Student: The target is a DUF6941 family protein from Staphylococcaceae: MTKVKFIFCDNVEVIESLNHNVQYQITNPIEFIRLKTIPTYFSISMLIVLKDLLNKEETQLTLKIKNPNNVDIYDSGRNPIKPIPSNETFNVNVDLKNLFFDVVGDYKVQLFLDDNLTGEDYFTVLNE

The starting design is a 71-residue minibinder: MKKEKKEYTEYDEDGNIKAEVTLKIEESENRKEKEYEYKLPDGRTLYITVILERLPGGKSILSIDTENDLN

The two are predicted to dock like this:
Amino acid sequence: MTKVKFIFCDNVEVIESLNHNVQYQITNPIEFIRLKTIPTYFSISMLIVLKDLLNKEETQLTLKIKNPNNVDIYDSGRNPIKPIPSNETFNVNVDLKNLFFDVVGDYKVQLFLDDNLTGEDYFTVLNE
Amino acid sequence: MKKEKKEYTEYDEDGNIKAEVTLKIEESENRKEKEYEYKLPDGRTLYITVILERLPGGKSILSIDTENDLN
């Protein structure tokens, strides 16, 4: 069963050393987004880590974000990924500039593989 | 190295225009990049760039960069 982890943050950078080790630099991990006004636009990043991805052929990946009223505020569309060896993690770096936040509450972040919901998490938007 | 450009109209379930889309695709041995430009009915433009790449160490990553143009 594929395991999915979400790390919400201000920025994710991929750093690869000369010996080909891959590292991820995460700037300011986020549990809450505090906004003075709503509705407004605000930017968020995330690193998504998939473990035990058992795909023998091309798989379609979709990322969606829903506001607290279950309304889609983001849809990446379907994007193909090539088969990943079973002993490897697969990482998705996501940068969302000027995402529209219209309601206070928990925003659901959903990852789909071949249109099947495979992982879900949330971050919380608060009005200060 | 392959380069493609596609332009099309995306419709919702009711047959209304959802977006005018320009898709640019660049593909090489270790990298495939898709750049979507969605021109929305309200005048906004949404940019989505999706990159699947194999790094020199052999690990593959997917990057999704989205920018909502507020102009």

How does it sit?

Tutor: Its fifth strand pairs backbone to backbone with the target's strand from Asn91 to Lys97. The binder's Leu62 rests against the target's Leu61, Phe90 and Val92, while its fourth strand reaches the target's Asn79 and Val22. All structures and outcomes here are computed, and none is measured.

Student: The opening round puts glutamine in place of Lys59, on the fifth strand. What happens?

Tutor: The modelled interface improves greatly, making this the incumbent. Lysine hydrogen-bonds to the target's Thr89, whereas glutamine lies against its Val22. The binder's Gly58 now pairs with that Thr89, and its Arg54 forms a salt bridge with the target's Glu88. A shorter, neutral side chain may help this strand end settle.

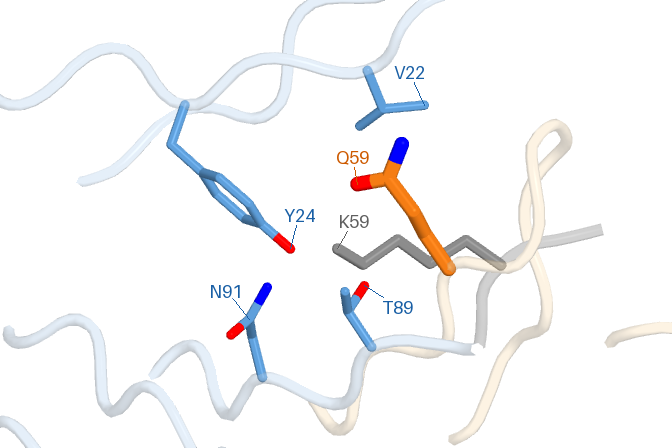
Glutamine in place of Lys59 near Val22 and Thr89, with the old side chain gray, the new one orange and target residues blue. Each close-up shows one of several predicted models, with close polar atoms joined by dashes; the text counts only contacts that most of the models share.

Student: And valine in place of neighbouring Ser60?

Tutor: The score is about level, so serine stays. Valine touches the target's Ile84, but serine's backbone bonds to the target's Thr89 and Asn91 go. Gains and losses may cancel.

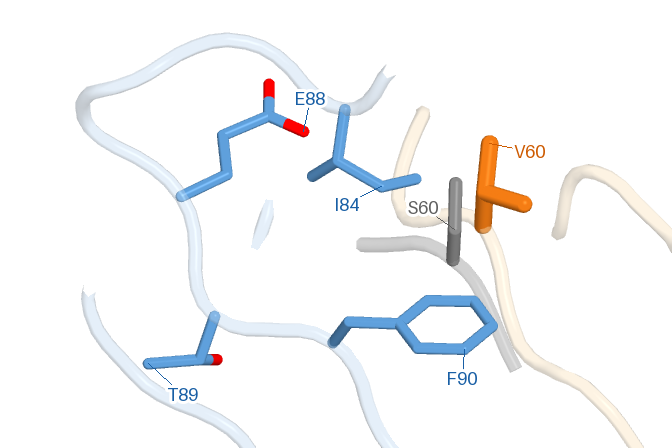
Valine in place of Ser60, with the target's Ile84, Thr89 and Phe90.

Student: What about lysine in place of Arg54, on the fourth strand?

Tutor: That is expected to be a weaker binder, and is dropped. Lysine keeps the charge but not the salt bridge to the target's Glu88. Backbone pairing with the target's Thr89 also goes, so the bridge alone may not explain it.

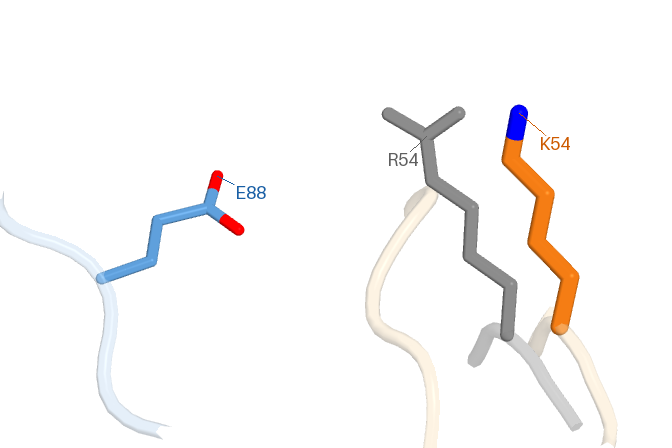
Lysine in place of Arg54, with the target's Glu88.

Student: Next come aspartate in place of Leu52, arginine in place of Gly58 and isoleucine in place of Gln59.

Tutor: The result is far inferior by the score, with no reliable placement on the target. In the incumbent, these positions meet the target's Ile81, Thr89 and Val22, respectively. A charge beside greasy isoleucine could be costly, but no single change can be blamed.

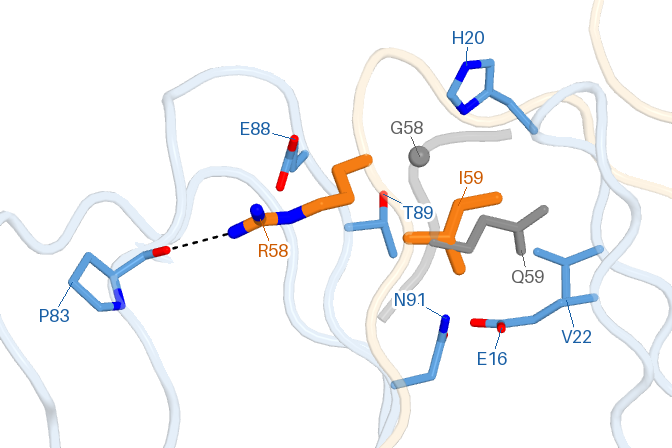
Arginine in place of Gly58 and isoleucine in place of Gln59, with the target's Val22, Glu88 and Thr89.

Student: How does leucine in place of Lys34 fare, on the third strand?

Tutor: The modelled interface deteriorates, so lysine remains. It grazes the target's Pro80, while leucine grazes its Asn79. Such faint contacts don't explain the decline.

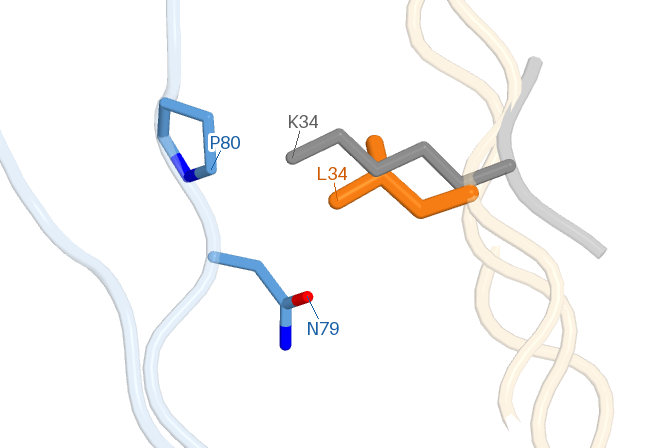
Leucine in place of Lys34, with the target's Asn79 and Pro80.

Student: And lysine in place of Ile48, on the fourth strand?

Tutor: This is superior by the score and becomes the incumbent. Isoleucine has no lasting contact with the target, but lysine hydrogen-bonds to the backbone of the target's Ser76. Its length and terminal amine probably let it reach a polar partner that isoleucine cannot use.

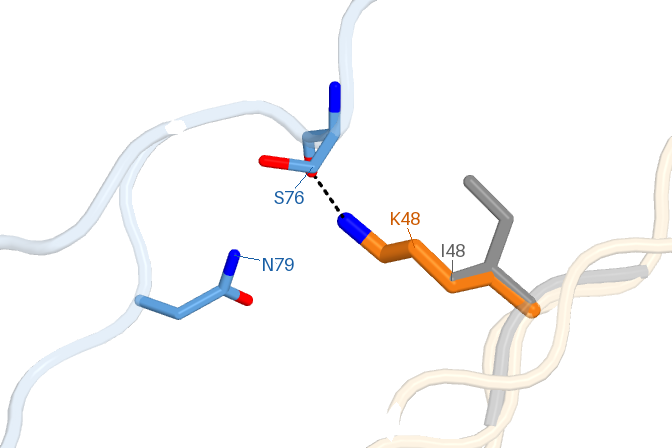
Lysine in place of Ile48, with the target's Ser76 and Asn79.

Student: What does glutamine in place of Arg54 do?

Tutor: Predicted binding is essentially unchanged, and arginine stays. Glutamine loses the salt bridge to the target's Glu88, just as lysine does. The bridge therefore seems dispensable, and lysine's decline may owe more to its lost backbone pairing.

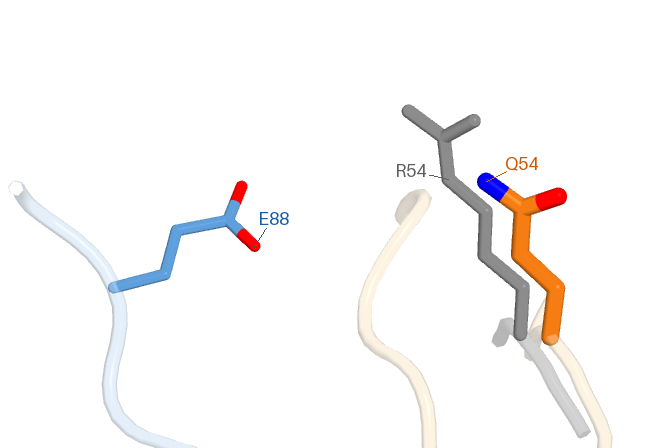
Glutamine in place of Arg54, with the target's Glu88.

Student: Now asparagine in place of Lys48, isoleucine in place of Pro56 and aspartate in place of Gly58?

Tutor: A much weaker binder is expected, with no dependable docking, so none is kept. The original residues bond to the target's Ser76, brush its His20 and pair with its Thr89, respectively. Asparagine may be too short to replace lysine, but these changes cannot be separated.

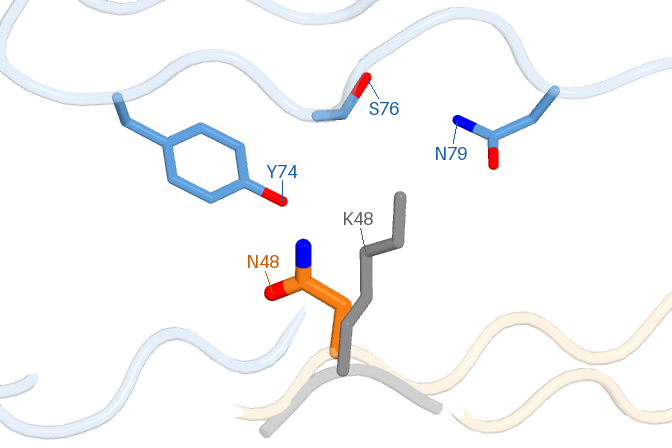
Asparagine in place of Lys48, with the variant laid onto the earlier pose, near the target's Tyr74, Ser76 and Asn79.

Student: What about tyrosine in place of Leu55, lysine in place of Pro56 and asparagine in place of Asp65?

Tutor: Together they improve the modelled interface, and all enter the incumbent. Tyrosine keeps leucine's contact with the target's Val22 and adds its Glu16. In the loop, lysine rests against the target's His20, which proline only brushes. On the fifth strand, asparagine removes a negative charge beside the target's Asp95. Broader contact and less repulsion are both plausible reasons, though neither is isolated.

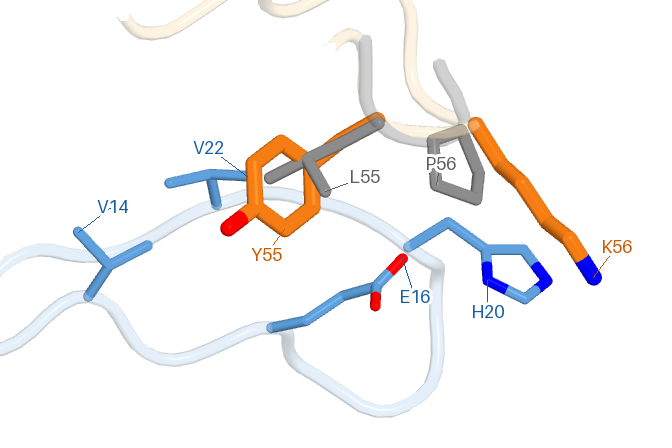
Tyrosine in place of Leu55 and lysine in place of Pro56, with the target's Glu16, His20 and Val22.

Student: Then tryptophan in place of Glu27, tyrosine in place of Leu52 and arginine in place of Gly58?

Tutor: The modelled interface deteriorates sharply, and the incumbent stands. Tryptophan, on the second strand, loses glutamate's glancing contact with the target's Lys82. Tyrosine meets the target's Pro80 instead of Ile81, and arginine trades pairing with the target's Thr89 for contact with its Pro85 and a salt bridge to its Glu88. The binder shifts, pulling its Tyr55 off the target. The added bulk may displace it, though the responsible change is unclear.

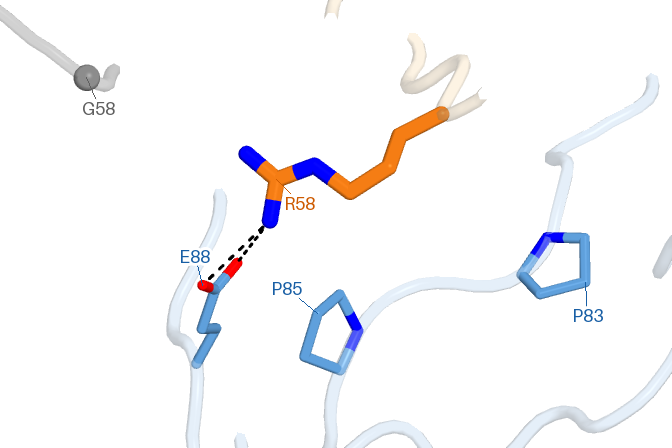
Arginine in place of Gly58, with the old binder laid onto the new pose, near the target's Pro85 and Glu88.

Student: How about valine in place of Ile61, on the fifth strand?

Tutor: The score hardly moves, so isoleucine stays. It touches the target's Val14 and Tyr24, while the smaller valine reaches only Tyr24. The binder's Tyr55 picks up the Val14 contact, perhaps compensating.

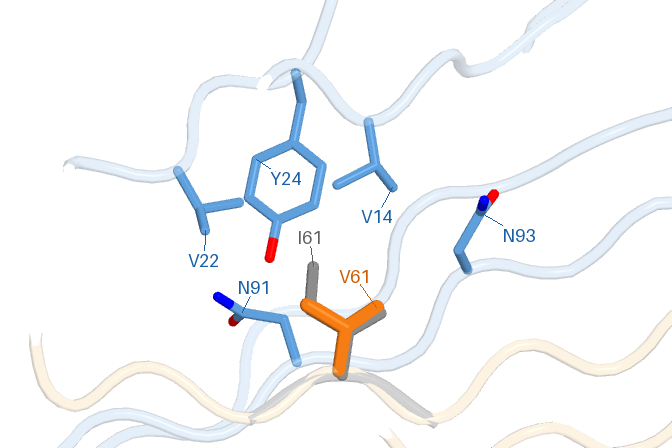
Valine in place of Ile61, with the target's Val14 and Tyr24.

Student: And glycine in place of Asn65?

Tutor: That is expected to be a far weaker binder, and is set aside. Asparagine only skims the target's Asp95, but glycine pairs with its Asn91 in a different pose. Glycine's flexibility may loosen the strand and upset its alignment.

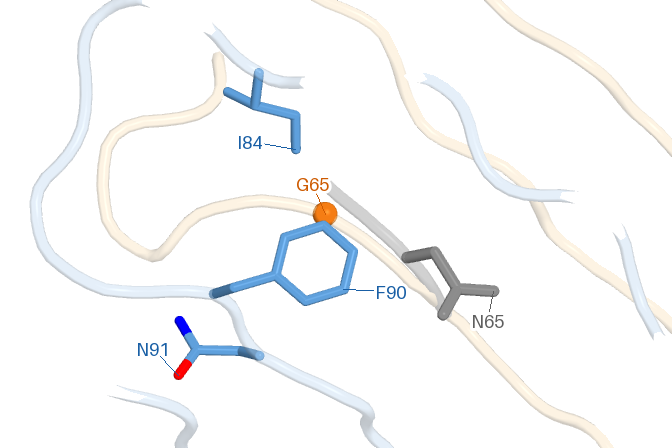
Glycine in place of Asn65, with the old binder laid onto the new pose, near the target's Phe90 and Asn91.

Student: What follows from asparagine in place of Ser60?

Tutor: It roughly ties with the incumbent and is not adopted. Asparagine keeps serine's backbone pairing, touches the target's Ile84 and Phe90, and hydrogen-bonds to its Glu88. However, the binder's Leu52 leaves the target's Ile81, and its Gln59 loses a backbone bond to the target's Val22, possibly offsetting those gains.

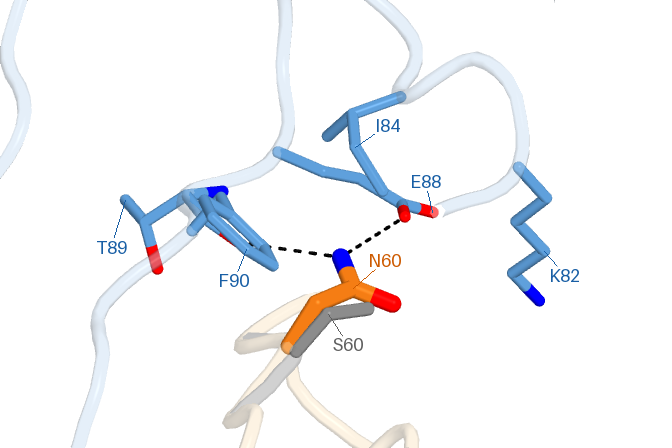
Asparagine in place of Ser60, with the target's Ile84, Glu88 and Phe90.

Student: And arginine in place of Lys56?

Tutor: The modelled interface holds steady, and lysine is retained. Both long, positive side chains lie against the target's His20, apparently doing the same job.

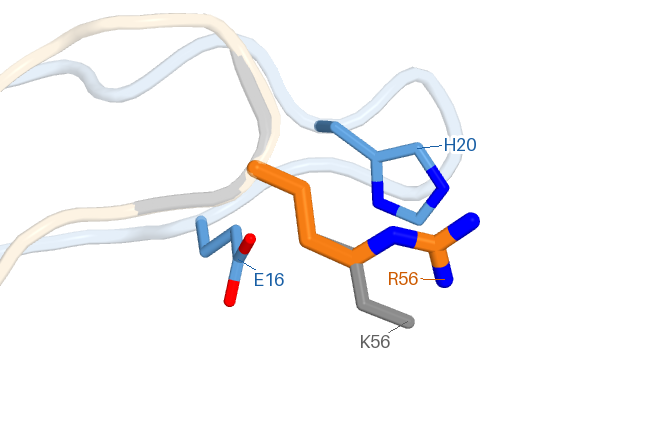
Arginine in place of Lys56, with the target's Glu16 and His20.

Student: What about glutamate in place of Gly58?

Tutor: Predicted binding is about the same, so glycine stays. Glutamate preserves pairing with the target's Thr89 and reaches its Asn21 and Val22, while the binder's Lys56 loses the target's His20. A side chain can evidently fit here, so the earlier combinations don't show that glycine is required.

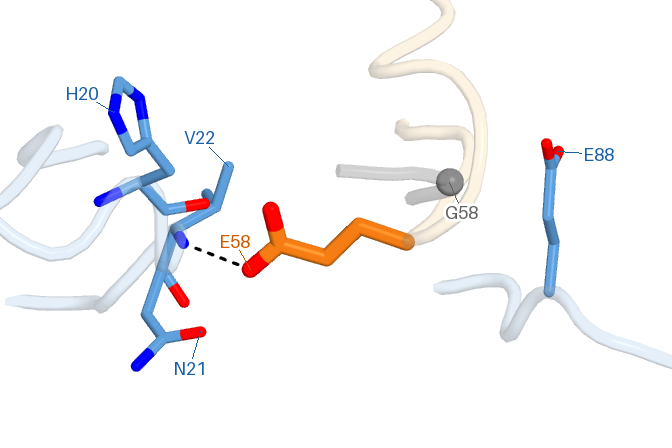
Glutamate in place of Gly58, with the target's His20, Asn21 and Val22.

Student: Now methionine in place of Leu52, valine in place of Arg54 and glutamine in place of Asn68?

Tutor: The combination is inferior by the score and is discarded. Methionine exchanges the target's Ile81 for its Lys82 and Phe90, and valine gives up the salt bridge, merely grazing that Lys82. At the fifth strand's far end, glutamine keeps asparagine's hydrogen bonds but is less snug against the target's Asn98. Pairing with the target's Thr89 also disappears, which may matter, though no change is singled out.

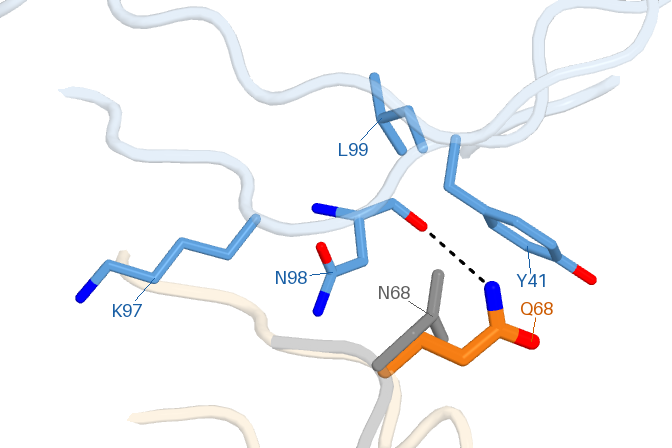
Glutamine in place of Asn68, with the target's Tyr41, Lys97 and Asn98.

Student: How does leucine in place of Ser63 do, midway along the fifth strand?

Tutor: The modelled interface deteriorates markedly, so serine remains. Serine lightly touches the target's Asn93. Leucine nestles against the target's Leu63, Val92 and Val94, and pairs with its Asn93 and Asp95, the partners of the binder's Ile64 in the incumbent. The pose shifts, suggesting that burying the leucine drags the strand out of register.

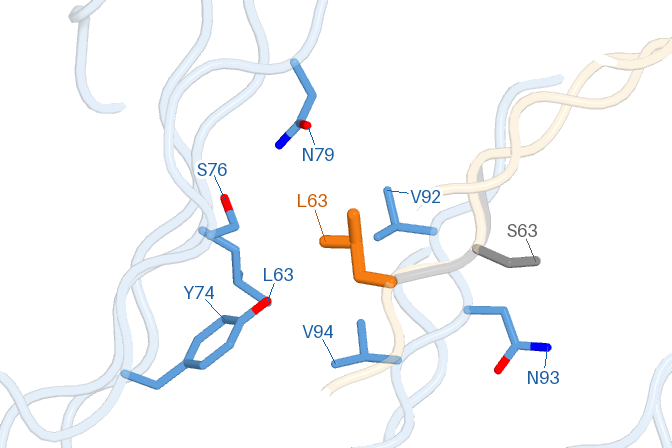
Leucine in place of Ser63, with the target's Leu63, Val92, Asn93 and Val94.

Student: And valine in place of Ser60, serine in place of Asn65 and methionine in place of Thr66?

Tutor: The score shows no real difference, and none is carried forward. Valine adds contact with the target's Ile84 and Phe90, this time keeping the backbone pairing. Serine, like asparagine, skims the target's Asp95. Methionine loses threonine's hydrogen bond to the target's Tyr74, but still touches that ring and adds its Leu96, perhaps an even trade.

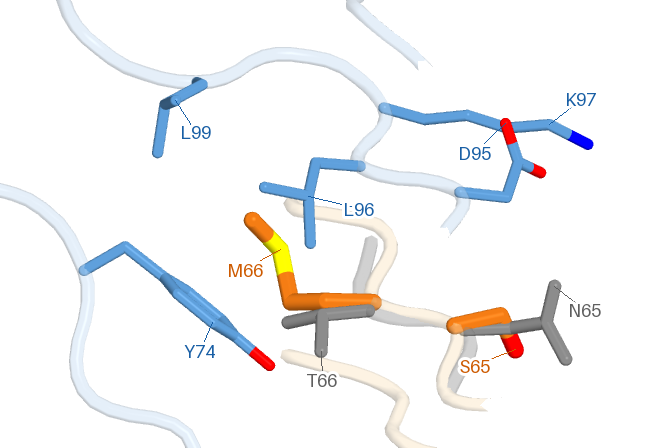
Methionine in place of Thr66 and serine in place of Asn65, with the target's Tyr74, Asp95 and Leu96.

Student: What about isoleucine in place of Val50, on the fourth strand?

Tutor: Expected binding is much the same, so valine stays. Both rest against the target's Asn79, and the extra carbon seems to add little.

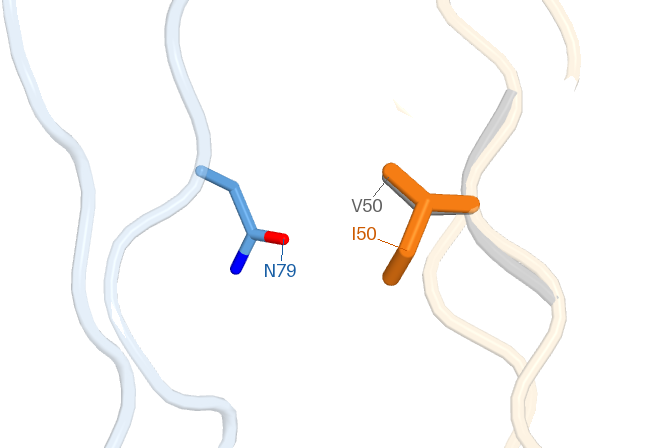
Isoleucine in place of Val50, with the target's Asn79.

Student: Which design comes out best overall?

Tutor: The incumbent carrying Lys48, Tyr55, Lys56, Gln59 and Asn65. It is expected to be a far stronger binder than the start, and its interface is confidently predicted.

Its sequence is: MKKEKKEYTEYDEDGNIKAEVTLKIEESENRKEKEYEYKLPDGRTLYKTVILERYKGGQSILSINTENDLN

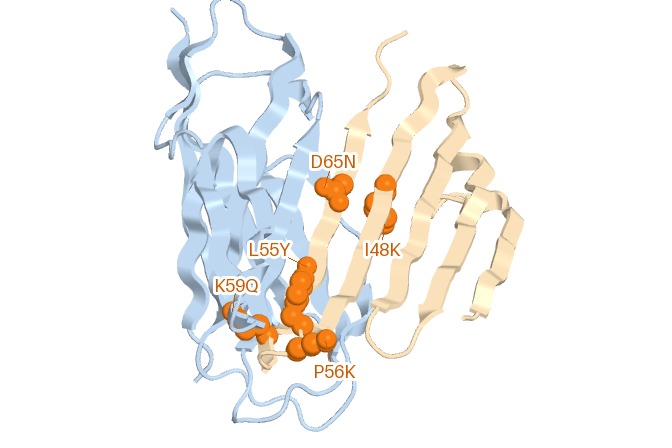
The whole final complex, with the target pale blue, the binder pale orange and side chains that differ from the start as orange spheres.

Student: So what does this target want from a binder?

Tutor: The predictions favor a strand, binder positions 58 to 68, paired in register with the target from Thr89 to Lys97. Hydrophobic side chains at 61 and 62 cover the target's Tyr24 and its Phe90 and Val92 patch, while Thr66 and Asn68 meet the target's Tyr74 and Asn98, although neither 62 nor these last two is varied alone.

The clearest preferences are glutamine at 59, beside the target's Val22, and lysine at 48, reaching its Ser76 backbone. Tyrosine at 55, a long positive residue at 56 and a neutral polar one at 65 are favored as a group. Positions 50, 58 and 60 tolerate some variety.

The predictions argue against leucine at 34 or 63, lysine at 54 and glycine at 65, and suggest caution in replacing Leu52. Above all, they disfavor gaining new contacts at the cost of the strand's alignment.